Designing an antibody against a HutD family protein

The target is a HutD family protein from Micrococcaceae, possibly just one domain of it. The binding site consists mostly of strands and their adjoining loops, and the binder is an antibody Fv.

Target sequence: MPKPSGFKVVHPARLSRMRWANGGGATREIGIGFRDAPHTAGYAWRLSLAELTRAADFSLLPGIDRIFTLASPGPLTLSINGVQRTLELGQAVEFTGEAKVQVALLTAGPQLGLNLMTHRSISAGAVLTARRNGRLQLDPRAGVVAATVLAGRATLTGDRRLTDLATLILGSEVEELHAEDCLLAVTTIHSD

Starting design: VH: QVQLVQSGAEVKKPGASVKLSCKASGFNVKFSTISWVRQAPGQGLEWMGEIKIKDLKPNYAQKFQGRVTITADTSTSTAYMELSSLRSEDTAVYYCARARRIAPLVGNVLKILVIKSWGQGTLVTVSS VL: DIQMTQSPSSLSASVGDKVTITCHASQGISEALAWYQQKPGKAPKPLIYAASNLRSGVPSRFSGGGSGADYTLTISSLQPEDFATYYCQQGYSRPYTFGQGTKVEIK

The two are predicted to dock like this:
Amino acid sequence: MPKPSGFKVVHPARLSRMRWANGGGATREIGIGFRDAPHTAGYAWRLSLAELTRAADFSLLPGIDRIFTLASPGPLTLSINGVQRTLELGQAVEFTGEAKVQVALLTAGPQLGLNLMTHRSISAGAVLTARRNGRLQLDPRAGVVAATVLAGRATLTGDRRLTDLATLILGSEVEELHAEDCLLAVTTIHSD
Amino acid sequence: QVQLVQSGAEVKKPGASVKLSCKASGFNVKFSTISWVRQAPGQGLEWMGEIKIKDLKPNYAQKFQGRVTITADTSTSTAYMELSSLRSEDTAVYYCARARRIAPLVGNVLKILVIKSWGQGTLVTVSS
Amino acid sequence: DIQMTQSPSSLSASVGDKVTITCHASQGISEALAWYQQKPGKAPKPLIYAASNLRSGVPSRFSGGGSGADYTLTISSLQPEDFATYYCQQGYSRPYTFGQGTKVEIK
């Protein structure tokens, strides 16, 4: 299936908040990708921003692999199948959708998490973070589908500014960012 | 949970062959690469080769080319490594490892290898 | 083949010390650098991938950095469980070579 040739920029302030049934948070959907394959699993990948306001369970998502990246100042502690993991801004943890995952403690205001979900039968994903200055190129031929500004700022050609957890969603073309002390989370997908 | 369970210890004479197994469970192996890494007693880690499960294509370090054969059986989620013409220098713990290839964050569009988990290791002792 | 050279080969340190281990590649490797911890009789444990990305379950006192051909692993305040041998590995091109290891011992 041909991808759109152009990129889009998603600003979380403009997204609808979907509150969780358990009252522990809300989710904003950043992006979703599909494959042309005859597989019927729905999406190949989904990227969302979770807002965590109190201790709560994450939903079980059978058949889905997940990567949670902390998108707010840390620390944040998750319990994954009873094992605690503490994250700082930009650190990630991987788990299956079958895992029991809880936010263990919140001591102040909402914590934000970037969630990557991939259908295990269709695709595999990764989120890599780094702090950068200067020009960088993001290439969809290498599997890059999105880049999220976790801190600092970045600018696209044509003065389009990315900050405050804005996400660039790539089309089919290489995109160039100019980063200014930018902590960037880059999402890659590898499909069959 | 992801596990790689390796076959048991082996004792071999010089000139023999050994075939080790590595059974994967708790993940879909489809998008994985299985790497083989050995460690001689008191020494560092040495990458021997790999097999990409999607196409069953192996790649070997040149040092082992001609002596190593890496295969996999997708129906049992098991990878194998066979090393022939054994010498005493081949005495080592042999690890399998689950790896993925991902795009790097910066620089060119090169894929990078990332090892996610390791098997428990199999000791192979080669002695006369 | 890309040669990976760690420094130092060994070090002695006390609980609470800051420890820095370096890894030099014989060419640029575009941050395709991983760090592992290994204790005697055990498989290596992944600590860091892609130069600076901390694996889940690894304490925050561990950090990685560097670019091009030169990389570091830092332990900000050494703990008793951190006495081990540490290896770097480049994931840039086959063969995916390891450094020779750095043994961190109690003083």

Numbering runs sequentially along each chain. H: and L: mark the antibody's heavy and light chains, and residues without a prefix are the target's. Every structure is computed, and every effect comes from comparing predicted interfaces, with nothing measured. Each step mutates the current lead, initially the starting design.

Problem 1. For predicted binding, is H:R101Y with H:L105Y an upgrade or a downgrade?

Solution. A downgrade. In CDR-H3, H:Y101 keeps the backbone hydrogen bond to H190. H:L105 lay against L128, T129, A130 and V186; the tyrosine stays there, reaches R132 and hydrogen-bonds to the target's backbone. Those bonds may not repay burying a hydroxyl in a largely nonpolar patch, but either mutation could be responsible.

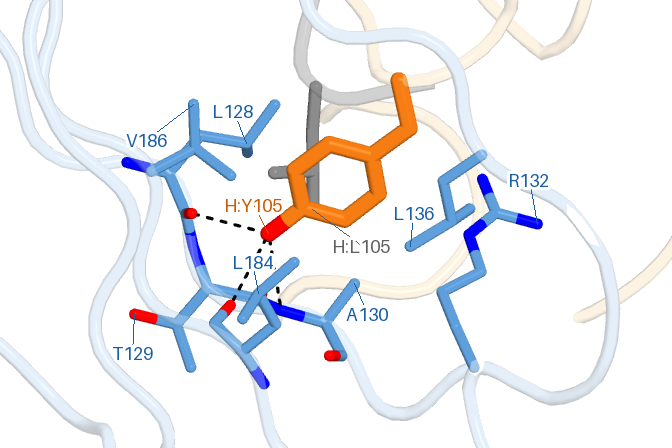
H:L105Y near L128, A130 and V186, with the old side chain gray, the new one orange and target residues blue, as in every close-up. Here and below, any dashes link polar atoms that lie close in one sampled model; the text follows the consensus of the predictions, so the two can differ.

Problem 2. Is weaker binding predicted with H:L105K and L:S56E?

Solution. Yes, it is predicted to be much weaker, and the complex cannot be modelled with confidence. Both mutations put charges where the lead touches hydrophobic side chains: L128 and V186 for H:L105, and V93 for L:S56 in CDR-L2. The cost of stripping water from those charges is a plausible cause.

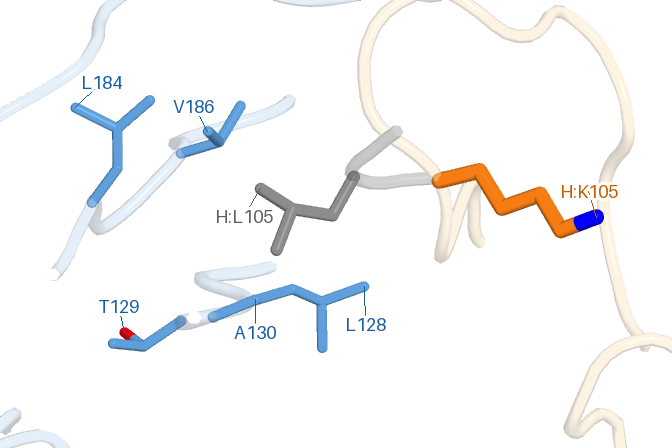
H:L105K with L128, A130 and V186.

Problem 3. Is the antibody expected to bind better or worse after H:V109Q and L:S52R?

Solution. Worse, the prediction says. Neither valine nor glutamine at H:109 holds a steady contact. L:S52 had none either, but arginine brings a positive charge close to R132, which suggests repulsion.

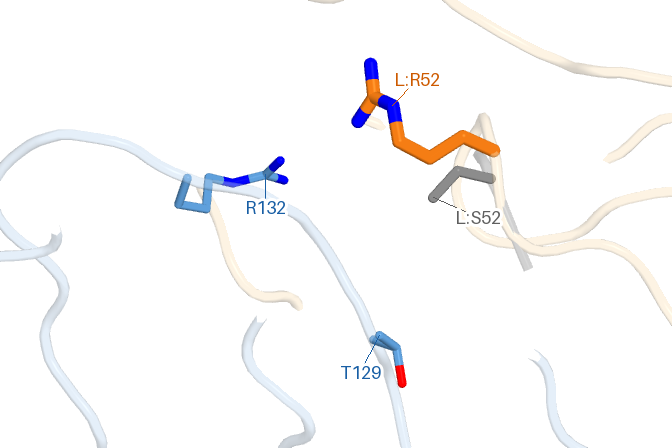
L:S52R beside T129 and R132.

Problem 4. What do H:N28Q and H:F31A do to predicted binding?

Solution. It becomes far weaker, and no reliable arrangement emerges. In the lead's CDR-H1, H:N28 rests on R120, while H:F31 spans I122, S123, A124, S191 and D192. Alanine cannot fill the ring's space, making it the likelier culprit of the two.

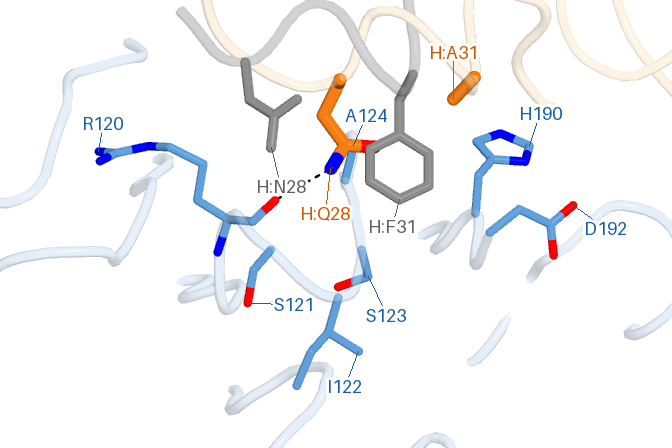
H:F31A and H:N28Q with R120, I122, A124 and D192.

Problem 5. Is L:N53M a modelled upgrade or downgrade?

Solution. A downgrade. This CDR-L2 asparagine hydrogen-bonds to both the backbone and side chain of T129. Methionine lies against L128 and T129 but cannot replace those bonds, and a new contact between H:F31 and H190 apparently does not compensate.

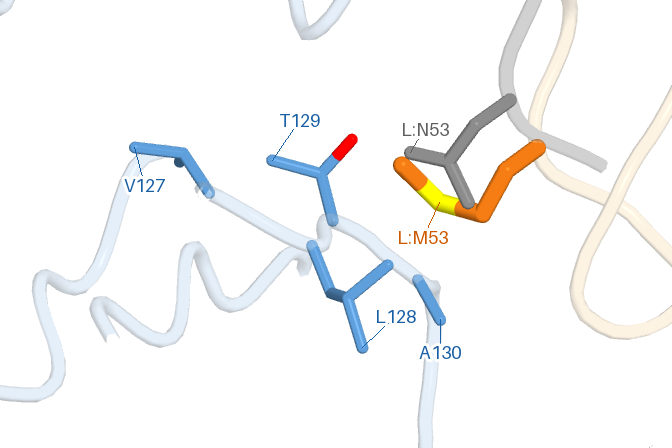
L:N53M next to L128 and T129.

Problem 6. Would we expect L:A50V with L:S52N to bind less well than the current lead?

Solution. No, comparable binding is expected. Valine touches L128 as alanine did, though neighboring L:Y49 loses its contact there, and L:52 still has no steady partner. The extra bulk seems to buy nothing, and the starting design stays.

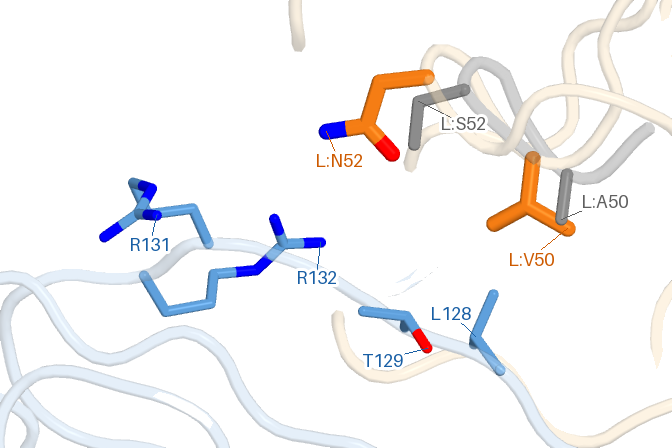
L:A50V and L:S52N with L128, T129 and R132.

Problem 7. Is predicted binding better or worse after H:L105F and H:V109N?

Solution. Neither; it should be similar. Phenylalanine covers leucine's patch and extends to R132 and L184, while H:N109 grazes D139, R141 and A142. Meanwhile H:K30 loses its hydrogen bond to the backbone of S121. Gains and losses may cancel, and the pair is not kept.

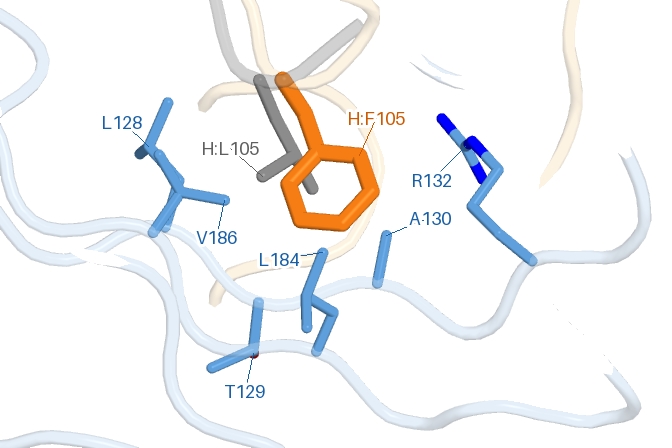
H:L105F among L128, R132, L184 and V186.

Problem 8. What consequence is predicted for H:R101H with H:V106S?

Solution. Computed binding becomes stronger, and both mutations enter the current lead. Yet the backbone bond from H:101 to H190 fades to a light touch, and H:106 loses its faint contact with R132, which H:L105 now meets. These contacts do not explain the gain, and neither mutation can claim it alone.

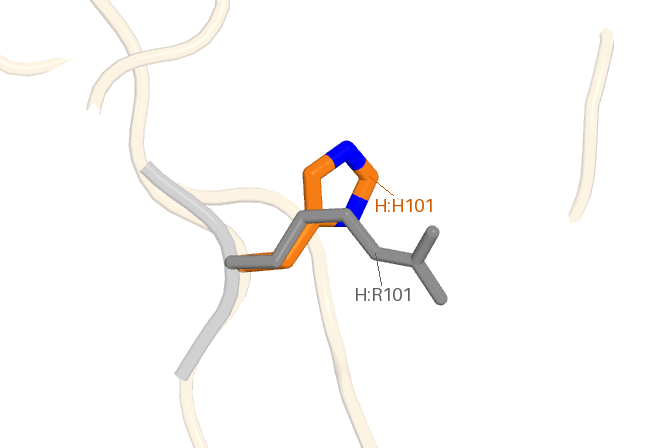
H:R101H, with no target residue near enough to draw.

Problem 9. Does the prediction make L:S56I an upgrade or a downgrade?

Solution. A downgrade. Serine sat against V93; isoleucine instead meets R85, L87 and A92, and H:N28 gains a hydrogen bond to the backbone of S123. Perhaps the larger side chain cannot occupy serine's spot and shifts the fit.

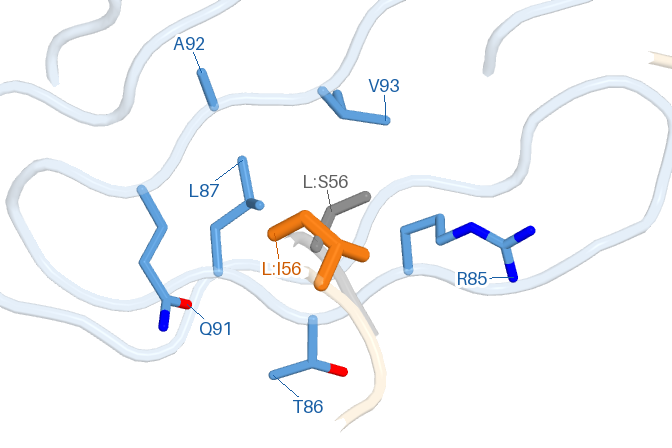
L:S56I with R85, L87, A92 and V93.

Problem 10. Would we expect the H:K116R variant to bind less well than the current lead?

Solution. Yes, weaker binding is predicted. The salt bridge from this CDR-H3 position to E94 survives, but H:I102 loses A126 while L:N53 gains L128. Arginine's broader tip may disturb nearby packing despite carrying the same charge.

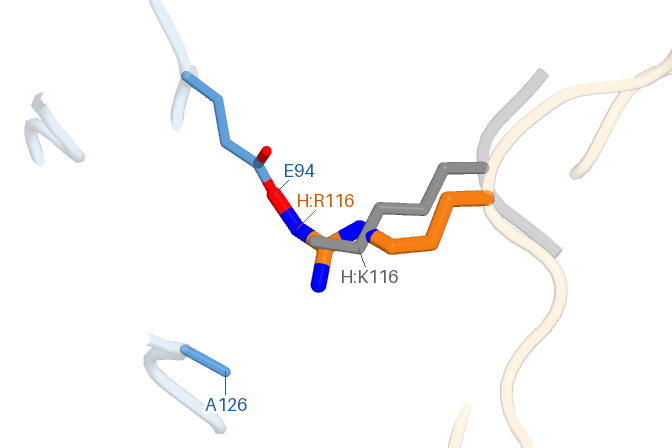
H:K116R with E94 and A126.

Problem 11. Is binding expected to be better or worse after H:L105I?

Solution. Better, by prediction, and the mutation joins the current lead. Isoleucine keeps L128, A130 and V186, and trades R132 for T129. It matches leucine in size and nonpolar character, so its branching nearer the backbone probably suits the patch's shape.

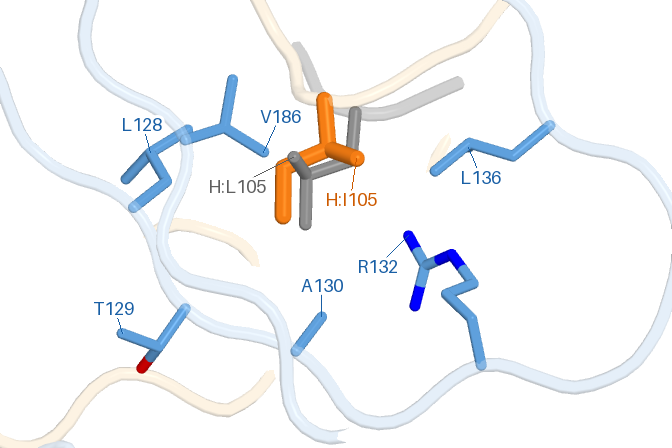
H:L105I against L128, T129, A130 and V186.

Problem 12. How do H:G26L and H:P58T affect modelled binding?

Solution. It becomes stronger, and both are carried forward. Neither position, in CDR-H1 and CDR-H2 respectively, steadily touches the target before or after, so contacts offer no explanation. Replacing glycine and proline changes backbone freedom, which might help the loops settle.

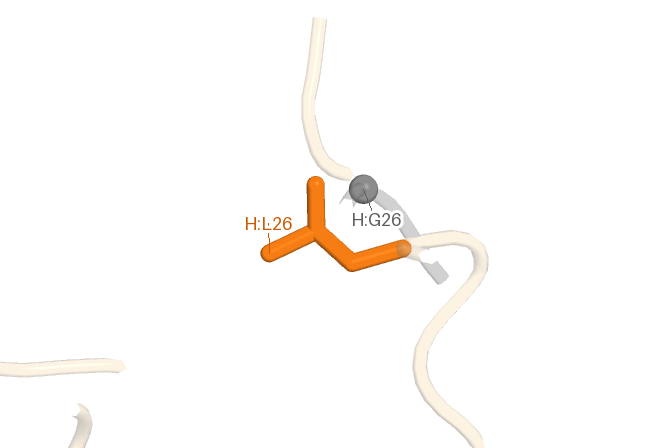
H:G26L, with no target residue within drawing range.

Problem 13. Is H:N28V an upgrade or a downgrade for computed binding?

Solution. Neither; a sideways move, which is not kept. Valine gives up asparagine's contact with R120, but its neighbor H:V29 takes over, suggesting that the loop can meet R120 in more than one way.

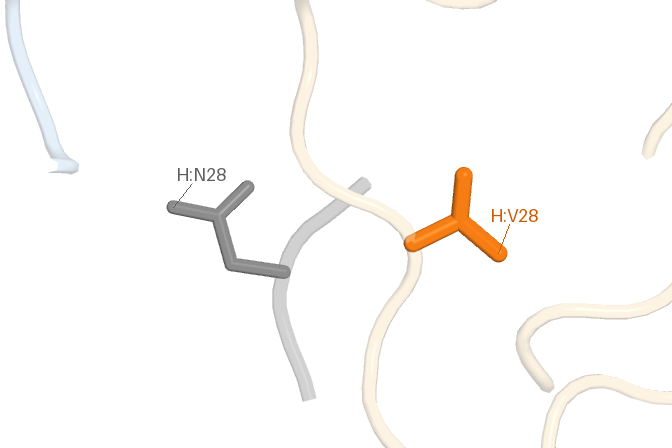
H:N28V, with the old binder laid onto the new pose and no target residue close enough to draw.

Problem 14. Would we expect H:N28D with H:R100K to weaken binding?

Solution. Yes, much weaker binding is predicted. Aspartate still touches R120. In the current lead, H:R100 of CDR-H3 lies against A124 and hydrogen-bonds to the backbone of G125; lysine does neither. L:N53 also loses L128, although H:K111 gains H190. Arginine's reach and flat, hydrogen-bonding tip probably matter here, but the pairing leaves that unproven.

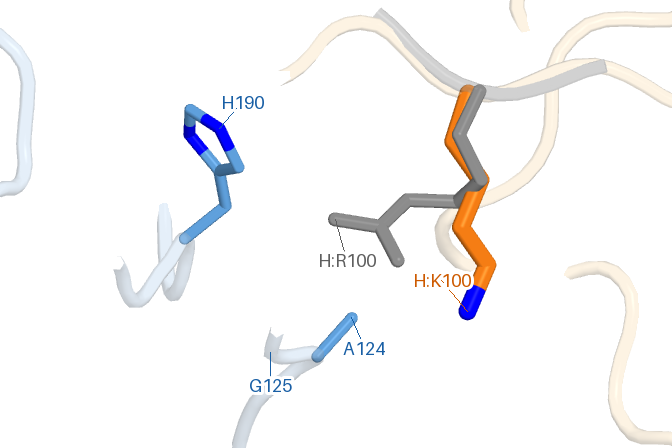
H:R100K near A124, G125 and H190.

Problem 15. Does the antibody bind better or worse, as modelled, after H:F31Y and H:S106N?

Solution. Worse, apparently. Tyrosine retains the ring's contacts and adds hydrogen bonds to D192 and the backbone of I122. H:106 goes from brushing L136 and Q137 to hydrogen-bonding with R132, while H:K30 loses its bond to S121. New polar bonds must displace bonds to water, so they may bring little net benefit.

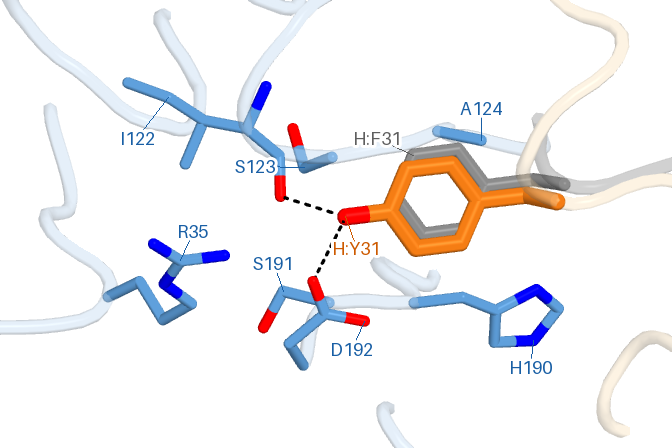
H:F31Y among I122, A124, H190 and D192.

Problem 16. What is the predicted consequence of H:R100L with L:S52E?

Solution. Modelled binding becomes weaker. L:S52 only skimmed T129 and A130, whereas glutamate rests on A130, hydrogen-bonds to the backbone of R131 and forms a salt bridge with R132. H:N28, H:K54 and H:H101 also gain hydrogen bonds. But H:L100 loses A124 and merely grazes G125, so removing the arginine may outweigh all of this.

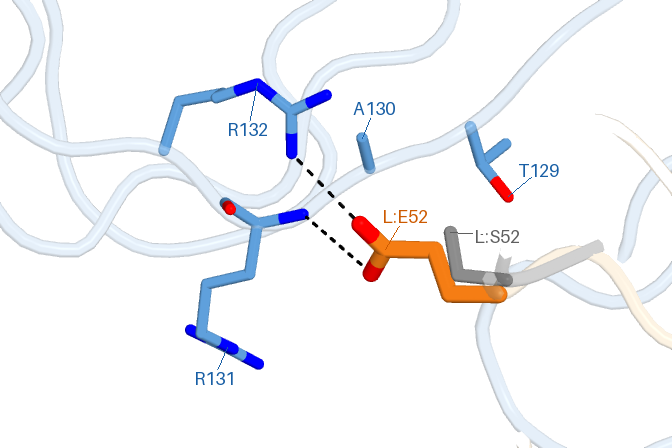
L:S52E with A130, R131 and R132.

Problem 17. For predicted binding, is H:F31G with L:N53G an upgrade or a downgrade?

Solution. A large downgrade. Without its ring, H:31 loses all steady contact, and L:G53 only brushes T129, giving up the hydrogen bonds and L128. H:A103 also leaves T188, and scattered gains by H:Q1, H:H101 and H:I105 do not make up the difference. Both removals probably hurt, in line with steps 4 and 5.

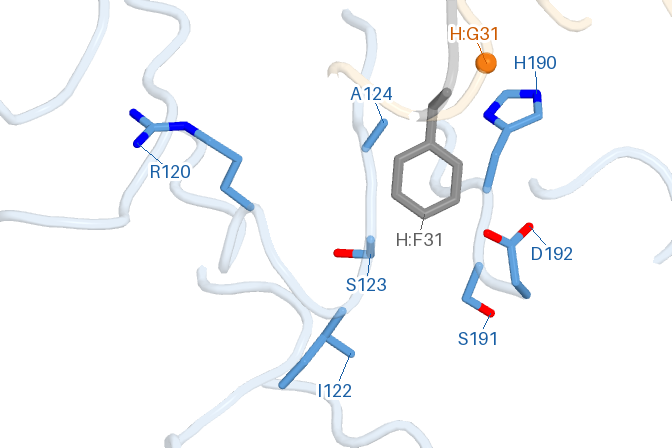
H:F31G with I122, A124, H190 and S191.

The best design overall is the lead from step 12, carrying H:G26L, H:P58T, H:R101H, H:L105I and H:V106S. It is predicted to bind far better than the starting design, with a confidently modelled interface.

Final sequence: VH: QVQLVQSGAEVKKPGASVKLSCKASLFNVKFSTISWVRQAPGQGLEWMGEIKIKDLKTNYAQKFQGRVTITADTSTSTAYMELSSLRSEDTAVYYCARARHIAPISGNVLKILVIKSWGQGTLVTVSS VL: DIQMTQSPSSLSASVGDKVTITCHASQGISEALAWYQQKPGKAPKPLIYAASNLRSGVPSRFSGGGSGADYTLTISSLQPEDFATYYCQQGYSRPYTFGQGTKVEIK

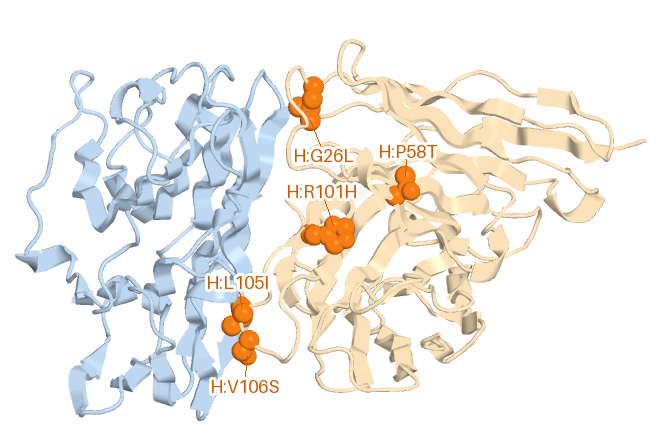
The whole final complex, with the target pale blue, the binder pale orange and side chains that differ from the start as orange spheres.

What does this target want from a binder? The predictions favor nonpolar cover for the strand surface around L128, supplied by H:I102, L:Y49, L:A50 and H:105, where isoleucine fares best against L128, A130 and V186. Nearby, H:A103 and H:L110 cover A142. They also favor phenylalanine at H:31 for I122, A124 and H190, asparagine at L:53 to hydrogen-bond with T129, and a small serine at L:56 beside V93. Arginine at H:100 appears to suit the backbone of G125, and lysine at H:116 suits E94. L:E31 pairs with R132 and H:K30 bonds to S121, though neither was varied.

The predictions argue against shrinking H:31, swapping lysine and arginine on charge alone, placing charges on the nonpolar patches, and bringing a positive charge near R132, though much of this evidence comes from paired mutations. Extra hydrogen bonds alone are a poor guide, and loop positions that do not touch the target are worth exploring.